The target was the chloroplastic short-chain dehydrogenase TIC 32 from Phaseoleae.

Target sequence: MWVWPFSRKGGSGFSSSSTAEEVTHGIDGTYLTAIVTGASSGIGAETARVLALRGVHVIMGVIDMIGANNVKEAILKQIPTAKVDIMELDLSSMESVRNFAAKFNSSGLPLNILM

Starting antibody Fv, numbered sequentially along each chain: VH: EVQLVQSGAEVKKPGASVKVSCKASGYTFTDHYMHWVRQAPGQGLEWIGYIYPGNGGTTYRRKFQGRVTMTADTSTSTVYMELSSLRSEDTAVYYCARLLGGGRYFAYWGQGTLVTVSS VL: DVQVTQSPSSLSASVGDRVTITCRSSQSLPDWITTRDFSWYLHKPGKAPQLLIYEASNRASGVPDRFSGSGSGTDFTLTISSLQPEDFATYYCQQFLNKKHTFGQGTKVEIK

Co-folded model of the target and the binder:
Amino acid sequence: MWVWPFSRKGGSGFSSSSTAEEVTHGIDGTYLTAIVTGASSGIGAETARVLALRGVHVIMGVIDMIGANNVKEAILKQIPTAKVDIMELDLSSMESVRNFAAKFNSSGLPLNILM
Amino acid sequence: EVQLVQSGAEVKKPGASVKVSCKASGYTFTDHYMHWVRQAPGQGLEWIGYIYPGNGGTTYRRKFQGRVTMTADTSTSTVYMELSSLRSEDTAVYYCARLLGGGRYFAYWGQGTLVTVSS
Amino acid sequence: DVQVTQSPSSLSASVGDRVTITCRSSQSLPDWITTRDFSWYLHKPGKAPQLLIYEASNRASGVPDRFSGSGSGTDFTLTISSLQPEDFATYYCQQFLNKKHTFGQGTKVEIK
């Protein structure tokens, strides 16, 4: 099993898109899975895009399902091979967090990156 | 243009080892996984595993664990697959293959190397 | 372990026929996972396999419109709408799941 050497578990992520692209340049993330919270806009959306560009399977954990779908569509238009999925996540709700974790764990997907 | 060029056919006796090479060109060698897939006579395609030349990391299908070793030489952009303790059922055409960037499917293939194991 | 069962194992057809090949995965994905790492390949003796369909339904570059793929969950289908002389070959599906690449056993399409 190969593990992403630049995992940022629990970290805040990058401050700009060119910084994220620079850090991940030359890395093939094809066998990695990431959860990106707050991915329906802003830095979260850009983080999702860059990870998908490197082949990472991105799970967008969001409250705004419509906004997340718009981000996913934009990513797929730019990167047709991108692997992006969406699951509802309200970080202010313990029930939502537990439900998200249960669904993710039952999928059998690895968790290599948490943003 | 991505090209994968493999070494020539091999004939081996049971119990021996074989080492097949795959020379890559047309892309940044260290940025992409290299996979091996084989096809025995009258059988389907069988995935063996991969190597990531950027760090030398490997993953092998359980069936081959302990018998297969993949290595990469970045100075020649060449991947090697060595299979030991050969049996007659290891007779097959062996392919190196590369995924399409960002995808999980094999877009680029070598021409294949026939390995025959017979006494 | 994931198993991918392909059917039929062989078929005979004439030029112009519609051909359908199916693959079934032993594992289903949760409904919230909409992306599918499922692909189809054409393989002729003495040649390397050729990618036809990726992500279950997308044609690879240069693949004619007569090839189409569909499916979700555990069931996936390749359809050739009007078989041509160059289409007589063996076809394989492939799934990526649980960090493994698994091929179906193949379907040989022969001229009748």

Every structure here, and every gain, loss or tie in binding, was computed rather than measured.

The first mutant put leucine in place of heavy-chain Asn55, in CDR-H2. After this swap, the antibody was predicted to hold the target about as tightly as its parent, the starting design. Neither the polar asparagine nor the greasy leucine made a lasting contact with the target, so there was apparently little to gain or lose. The parent, always the best design so far, stayed as it was.

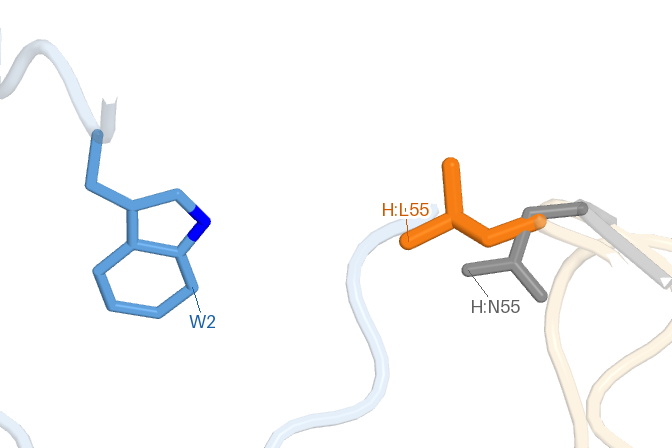
Leucine in place of heavy-chain Asn55, with the old side chain in gray, the new one in orange and the target's Trp2 in blue. Throughout, dashed lines are the polar contacts of just the one model drawn; some don't hold up in repeat predictions, and the text doesn't count them.

Phenylalanine in place of light-chain His101, in CDR-L3, made for a less potent binder in the predictions. The histidine had formed a hydrogen bond with the target's Tyr31, whereas the mutant could not be placed on the target with any confidence. Phenylalanine offered a flat ring but none of histidine's nitrogens, so the missing polar partner for Tyr31 was a plausible cause. The histidine was kept.

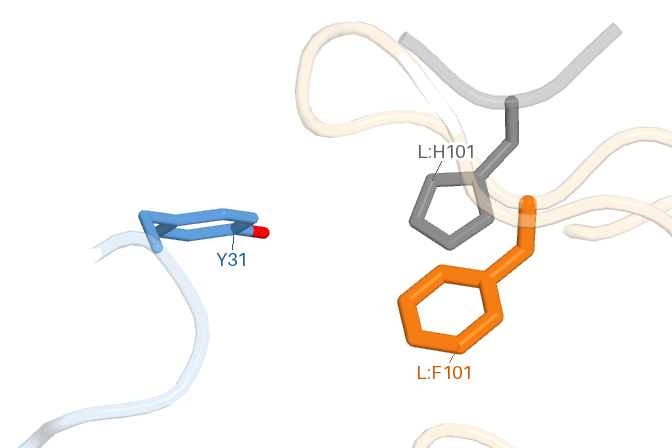
Phenylalanine in place of light-chain His101, shown with the target's Tyr31.

With valine in place of heavy-chain Thr58, in CDR-H2, the antibody was expected to bind about equally well. The swap traded a hydroxyl for a methyl group while preserving the branched shape, and neither residue settled against the target. The parent went forward unchanged.

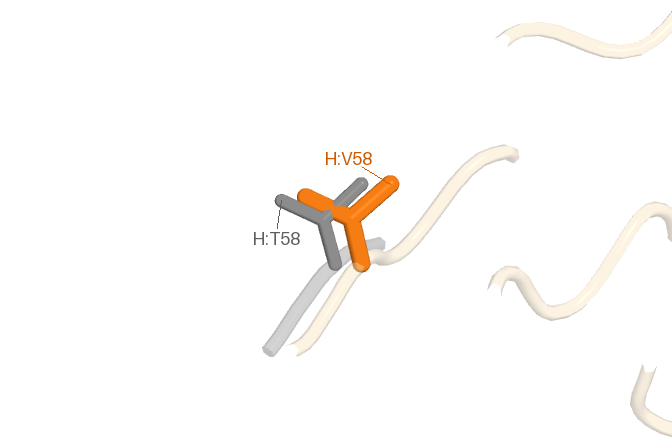
Valine in place of heavy-chain Thr58, with no target residue near enough to draw.

After proline went in for light-chain Thr35, in CDR-L1, the modelled hold on the target was looser than the parent's. Threonine had rested against the target's Lys83 and Asp85 and hydrogen-bonded to both, and its backbone had also bonded to Asp85. Proline made no consistent contact at all.

A new contact between heavy-chain Tyr33 and the target's Thr30 evidently did not compensate. Proline's ring restricts the backbone, and it may have kept this part of the loop from meeting the target's strand while offering nothing in return. The swap was dropped.

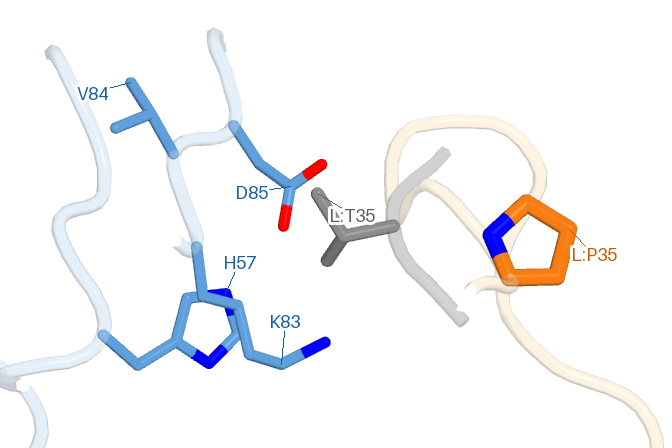
Proline in place of light-chain Thr35, shown with the target's His57, Lys83, Val84 and Asp85.

Tyrosine in place of the same light-chain Thr35 raised the predicted binding potency above the parent's. It too gave up threonine's hydrogen bonds, which showed that they were dispensable, but it stayed packed against the target's Lys83. Lysine has a long hydrocarbon stem beneath its charged tip, and a broad aromatic ring may have suited that surface.

Contacts shifted elsewhere too. Heavy-chain Tyr33 met the target's Thr30, and heavy-chain Leu99 met its Tyr31. Heavy-chain Arg104 lost a hydrogen bond to the backbone of the target's Gly55 and brought its positive charge near Lys83, while light-chain Asp37 stopped leaning on that lysine. The gain may therefore have reflected a wider resettling as well as the ring itself. This mutant became the parent.

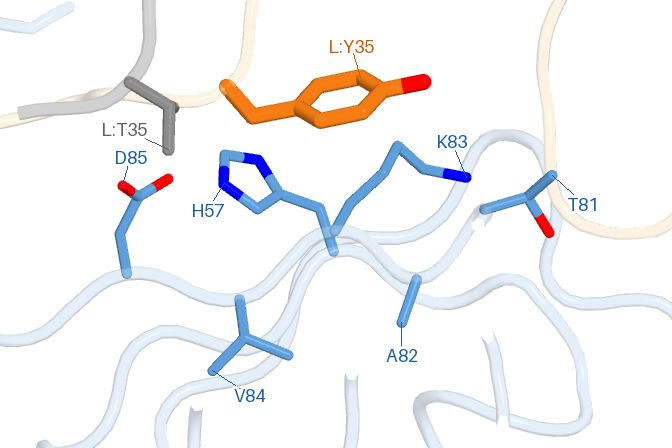
Tyrosine in place of light-chain Thr35, shown with the target's His57 and the stretch from Thr81 to Asp85.

When methionine took the place of heavy-chain Tyr33, in CDR-H1, the antibody was predicted to bind far worse. The tyrosine had lain against Asp28, Thr30 and Tyr31 in a target loop, and without it no reliable bound arrangement emerged. A flexible chain was perhaps a poor substitute for a rigid, flat ring, though there were no trustworthy new contacts to check that against. The parent kept its tyrosine.

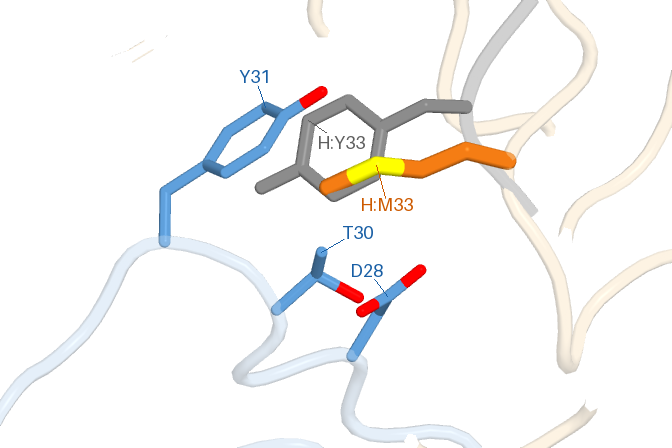
Methionine in place of heavy-chain Tyr33, shown with the target's Asp28, Thr30 and Tyr31.

After arginine replaced heavy-chain Ala107, in CDR-H3, the computed grip was about as tight as the parent's. This was a big change in size and charge, but neither residue engaged the target in a sustained way. Belonging to a binding loop did not by itself make a position part of the interface, and the alanine stayed.

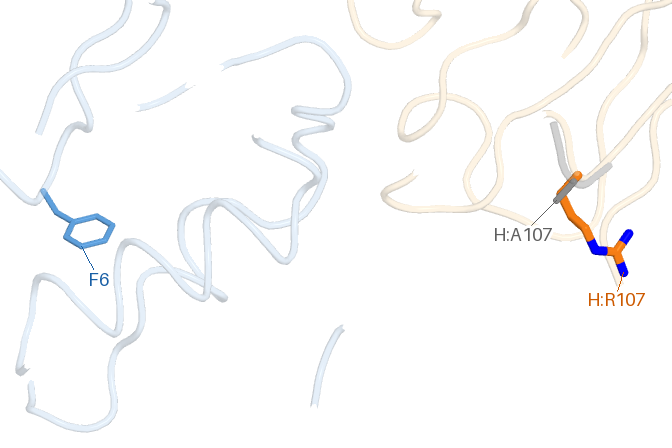
Arginine in place of heavy-chain Ala107, shown with the target's Phe6.

Tyrosine in place of heavy-chain Gly102, also in CDR-H3, was predicted to make the antibody a more potent binder than the parent. Glycine, having no side chain, had offered only a backbone hydrogen bond to the target's Lys83. Tyrosine preserved that bond and added packing against the target's Asp28, Arg54 and Gly55, although heavy-chain Tyr33 lost touch with the target's Thr30.

The likely benefit was that the ring covered more of the target without costing the backbone its existing interaction. This mutant became the parent, carrying new tyrosines at both light-chain position 35 and heavy-chain position 102.

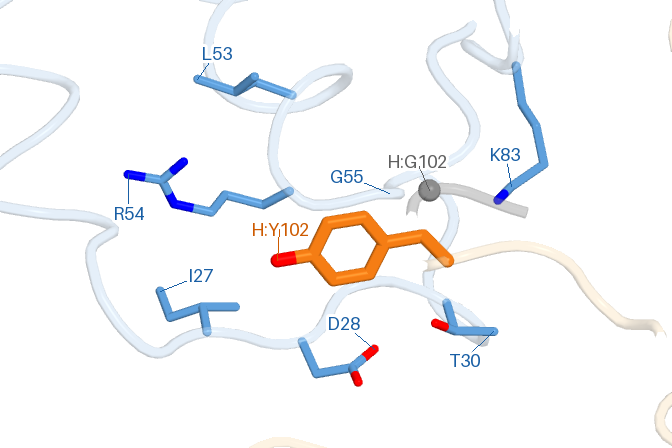
Tyrosine in place of heavy-chain Gly102, shown with target residues including Asp28, Arg54, Gly55 and Lys83.

With histidine in place of heavy-chain Tyr33, the antibody was expected to bind about as well as the parent. Histidine maintained the tyrosine's packing against the target's Asp28 and Tyr31 and added a hydrogen bond to Asp28. Set beside the methionine result, this suggested that a smaller aromatic ring could do the same job. The extra bond brought no clear advantage, so the swap was not carried forward.

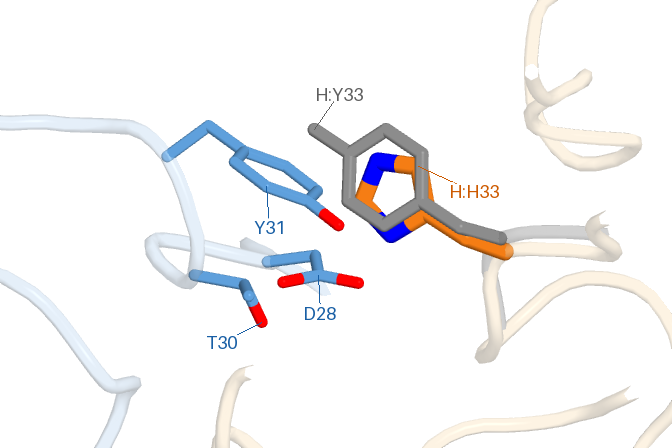
Histidine in place of heavy-chain Tyr33, shown with the target's Asp28, Thr30 and Tyr31.

After glutamate was put in place of heavy-chain Arg104, in CDR-H3, the antibody was predicted to hold the target far more loosely than the parent did. Arginine had hydrogen-bonded to the backbone of the target's Thr30 and lain against its Lys83, despite their shared positive charge. Glutamate touched both residues and formed a salt bridge with the lysine, but lacked the bond to Thr30. Meanwhile, the backbone hydrogen bond of heavy-chain Tyr102 switched from the target's Lys83 to its Thr30.

On charge alone, this should have helped. One reading was that arginine's reach and its ability to donate hydrogen bonds kept the loop seated, and that this was worth more than a salt bridge. The arginine was retained.

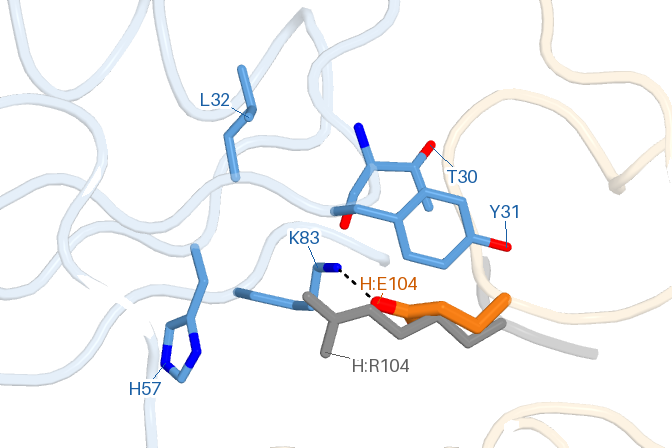
Glutamate in place of heavy-chain Arg104, shown with the target's Thr30, Tyr31, Leu32, His57 and Lys83.

Asparagine in place of light-chain Ile33, in CDR-L1, lowered the modelled binding potency. Like isoleucine, it touched the target's Leu109, and it added a hydrogen bond to the backbone of the target's Ser107. Other contacts appeared too: heavy-chain Tyr33 with the target's Thr30, light-chain Trp32 with its Leu109, and light-chain Arg36 with its Lys83.

The cost seemed to fall next door, where light-chain Thr34 lost its side-chain hydrogen bonds to the target's Lys72 and Asp85, along with its backbone bond to Asp85. The hydrophobic isoleucine may have helped position that neighbor. The parent stayed the same.

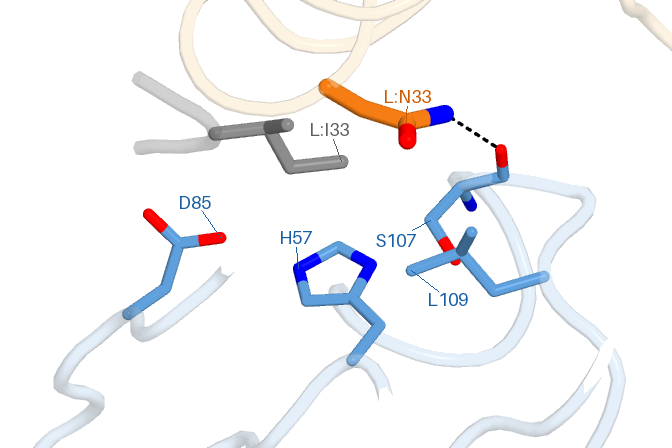
Asparagine in place of light-chain Ile33, shown with the target's His57, Asp85, Ser107 and Leu109.

When arginine stood in for heavy-chain Tyr33, predicted binding was far worse than the parent's. Arginine still lay against the target's Asp28 and Tyr31 and gained a salt bridge with Asp28, while light-chain Lys99 picked up a contact with the target's Pro110. These contacts did not explain the drop, though a need for an aromatic ring here would have fitted it. The swap was set aside.

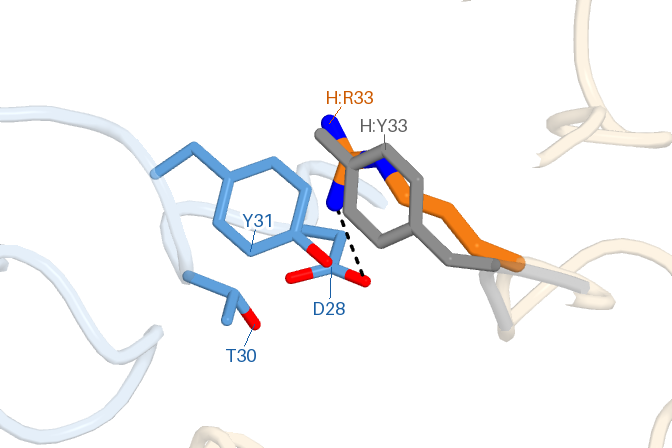
Arginine in place of heavy-chain Tyr33, shown with the target's Asp28, Thr30 and Tyr31.

After glutamate replaced heavy-chain Tyr33, the computed hold was far looser than the parent's. Where tyrosine had nestled against the target's Asp28 and Tyr31, this mutant yielded no dependable binding geometry. Repulsion from Asp28 could have contributed, but neutral methionine and positive arginine had also fared badly, so loss of the ring was the simpler inference. Tyrosine remained.

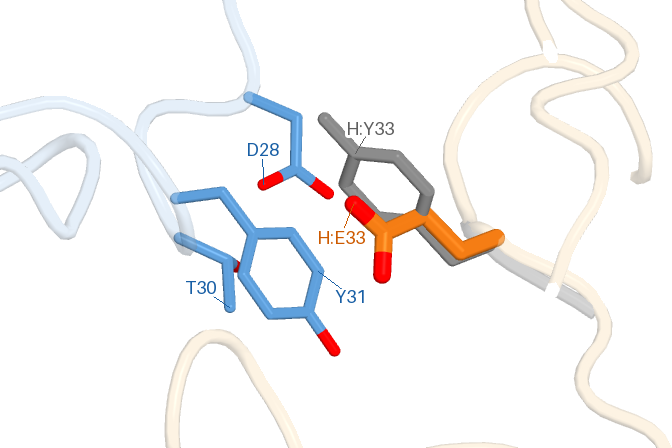
Glutamate in place of heavy-chain Tyr33, laid onto the parent's pose and shown with the target's Asp28, Thr30 and Tyr31.

Arginine in place of heavy-chain Tyr50, in CDR-H2, left the antibody about as potent a binder as the parent in the predictions. Both side chains rested against the target's Tyr31, and arginine's long stem and flat tip may have supplied a comparable surface. The same substitution that had been so costly at heavy-chain position 33 was thus tolerated here, but it offered no gain and was not kept.

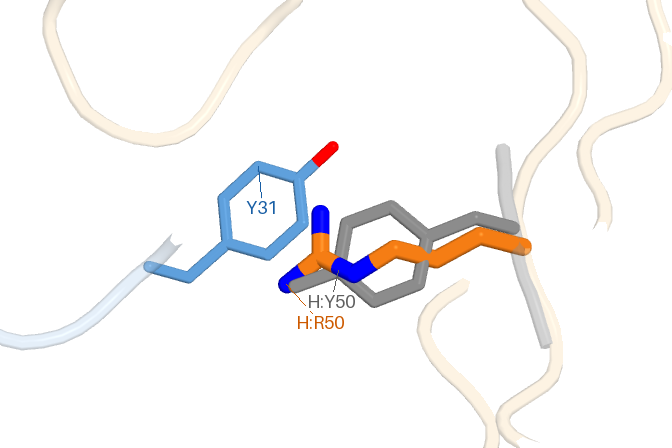
Arginine in place of heavy-chain Tyr50, shown with the target's Tyr31.

With leucine in place of heavy-chain Tyr33, the antibody was expected to bind far worse. Leucine preserved contact with the target's Asp28 and Tyr31 and made a backbone hydrogen bond to Asp28, while heavy-chain Tyr102 lost its backbone bond to the target's Lys83. Hydrophobic bulk was apparently not enough. Of the replacements tried here, only histidine had matched tyrosine, which pointed to the flat aromatic shape as the useful feature. The parent was retained.

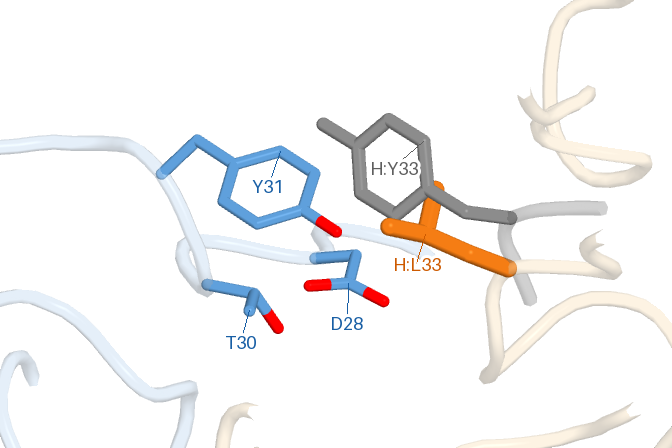
Leucine in place of heavy-chain Tyr33, shown with the target's Asp28, Thr30 and Tyr31.

The best design overall carried tyrosine in place of light-chain Thr35 and tyrosine in place of heavy-chain Gly102. It was predicted to bind far better than the starting antibody, although confidence in its modelled interface was only moderate.

Final sequence: VH: EVQLVQSGAEVKKPGASVKVSCKASGYTFTDHYMHWVRQAPGQGLEWIGYIYPGNGGTTYRRKFQGRVTMTADTSTSTVYMELSSLRSEDTAVYYCARLLGYGRYFAYWGQGTLVTVSS VL: DVQVTQSPSSLSASVGDRVTITCRSSQSLPDWITYRDFSWYLHKPGKAPQLLIYEASNRASGVPDRFSGSGSGTDFTLTISSLQPEDFATYYCQQFLNKKHTFGQGTKVEIK

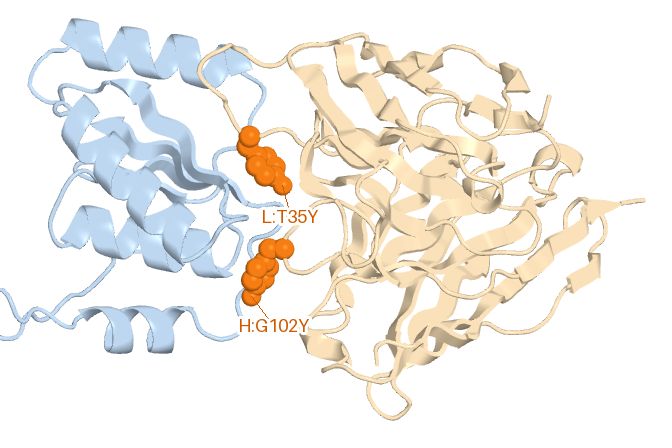
The whole final complex, with the target in pale blue, the antibody in pale orange, and light-chain Tyr35 and heavy-chain Tyr102 as orange spheres.

The predictions favored a binder that engaged both the target's loop from Asp28 to Tyr31 and its strand from Lys83 to Met87. At the loop, they preferred an aromatic ring, tyrosine or histidine, at heavy-chain position 33, and a hydrogen-bonding histidine at light-chain position 101. Heavy-chain position 50 accepted either tyrosine or arginine. Heavy-chain His35 and Leu99 and light-chain Phe96 also met the target's Tyr31, and heavy-chain Tyr52 met its Asp28, though none of these was varied. Spanning loop and strand, the favored residues were a space-filling tyrosine at heavy-chain position 102 and a hydrogen-bond-donating arginine at heavy-chain position 104.

Along the strand and the surface beside it, the light chain carried the modelled interface. Its untested Trp32 spread over a largely hydrophobic patch that included the target's Ile59, Met87 and Phe104. Beside that, the predictions favored a nonpolar light-chain Ile33, intact hydrogen bonds from light-chain Thr34, and a tyrosine ring at light-chain position 35 against the target's Lys83.

They argued against nonaromatic side chains at heavy-chain position 33 and glutamate at heavy-chain position 104, and, in the light chain, against asparagine at 33, proline at 35 and phenylalanine at 101. Swaps at positions with no lasting target contact changed little, and new salt bridges were no guarantee of improvement. What the predictions rewarded was added aromatic packing at positions that already touched the target.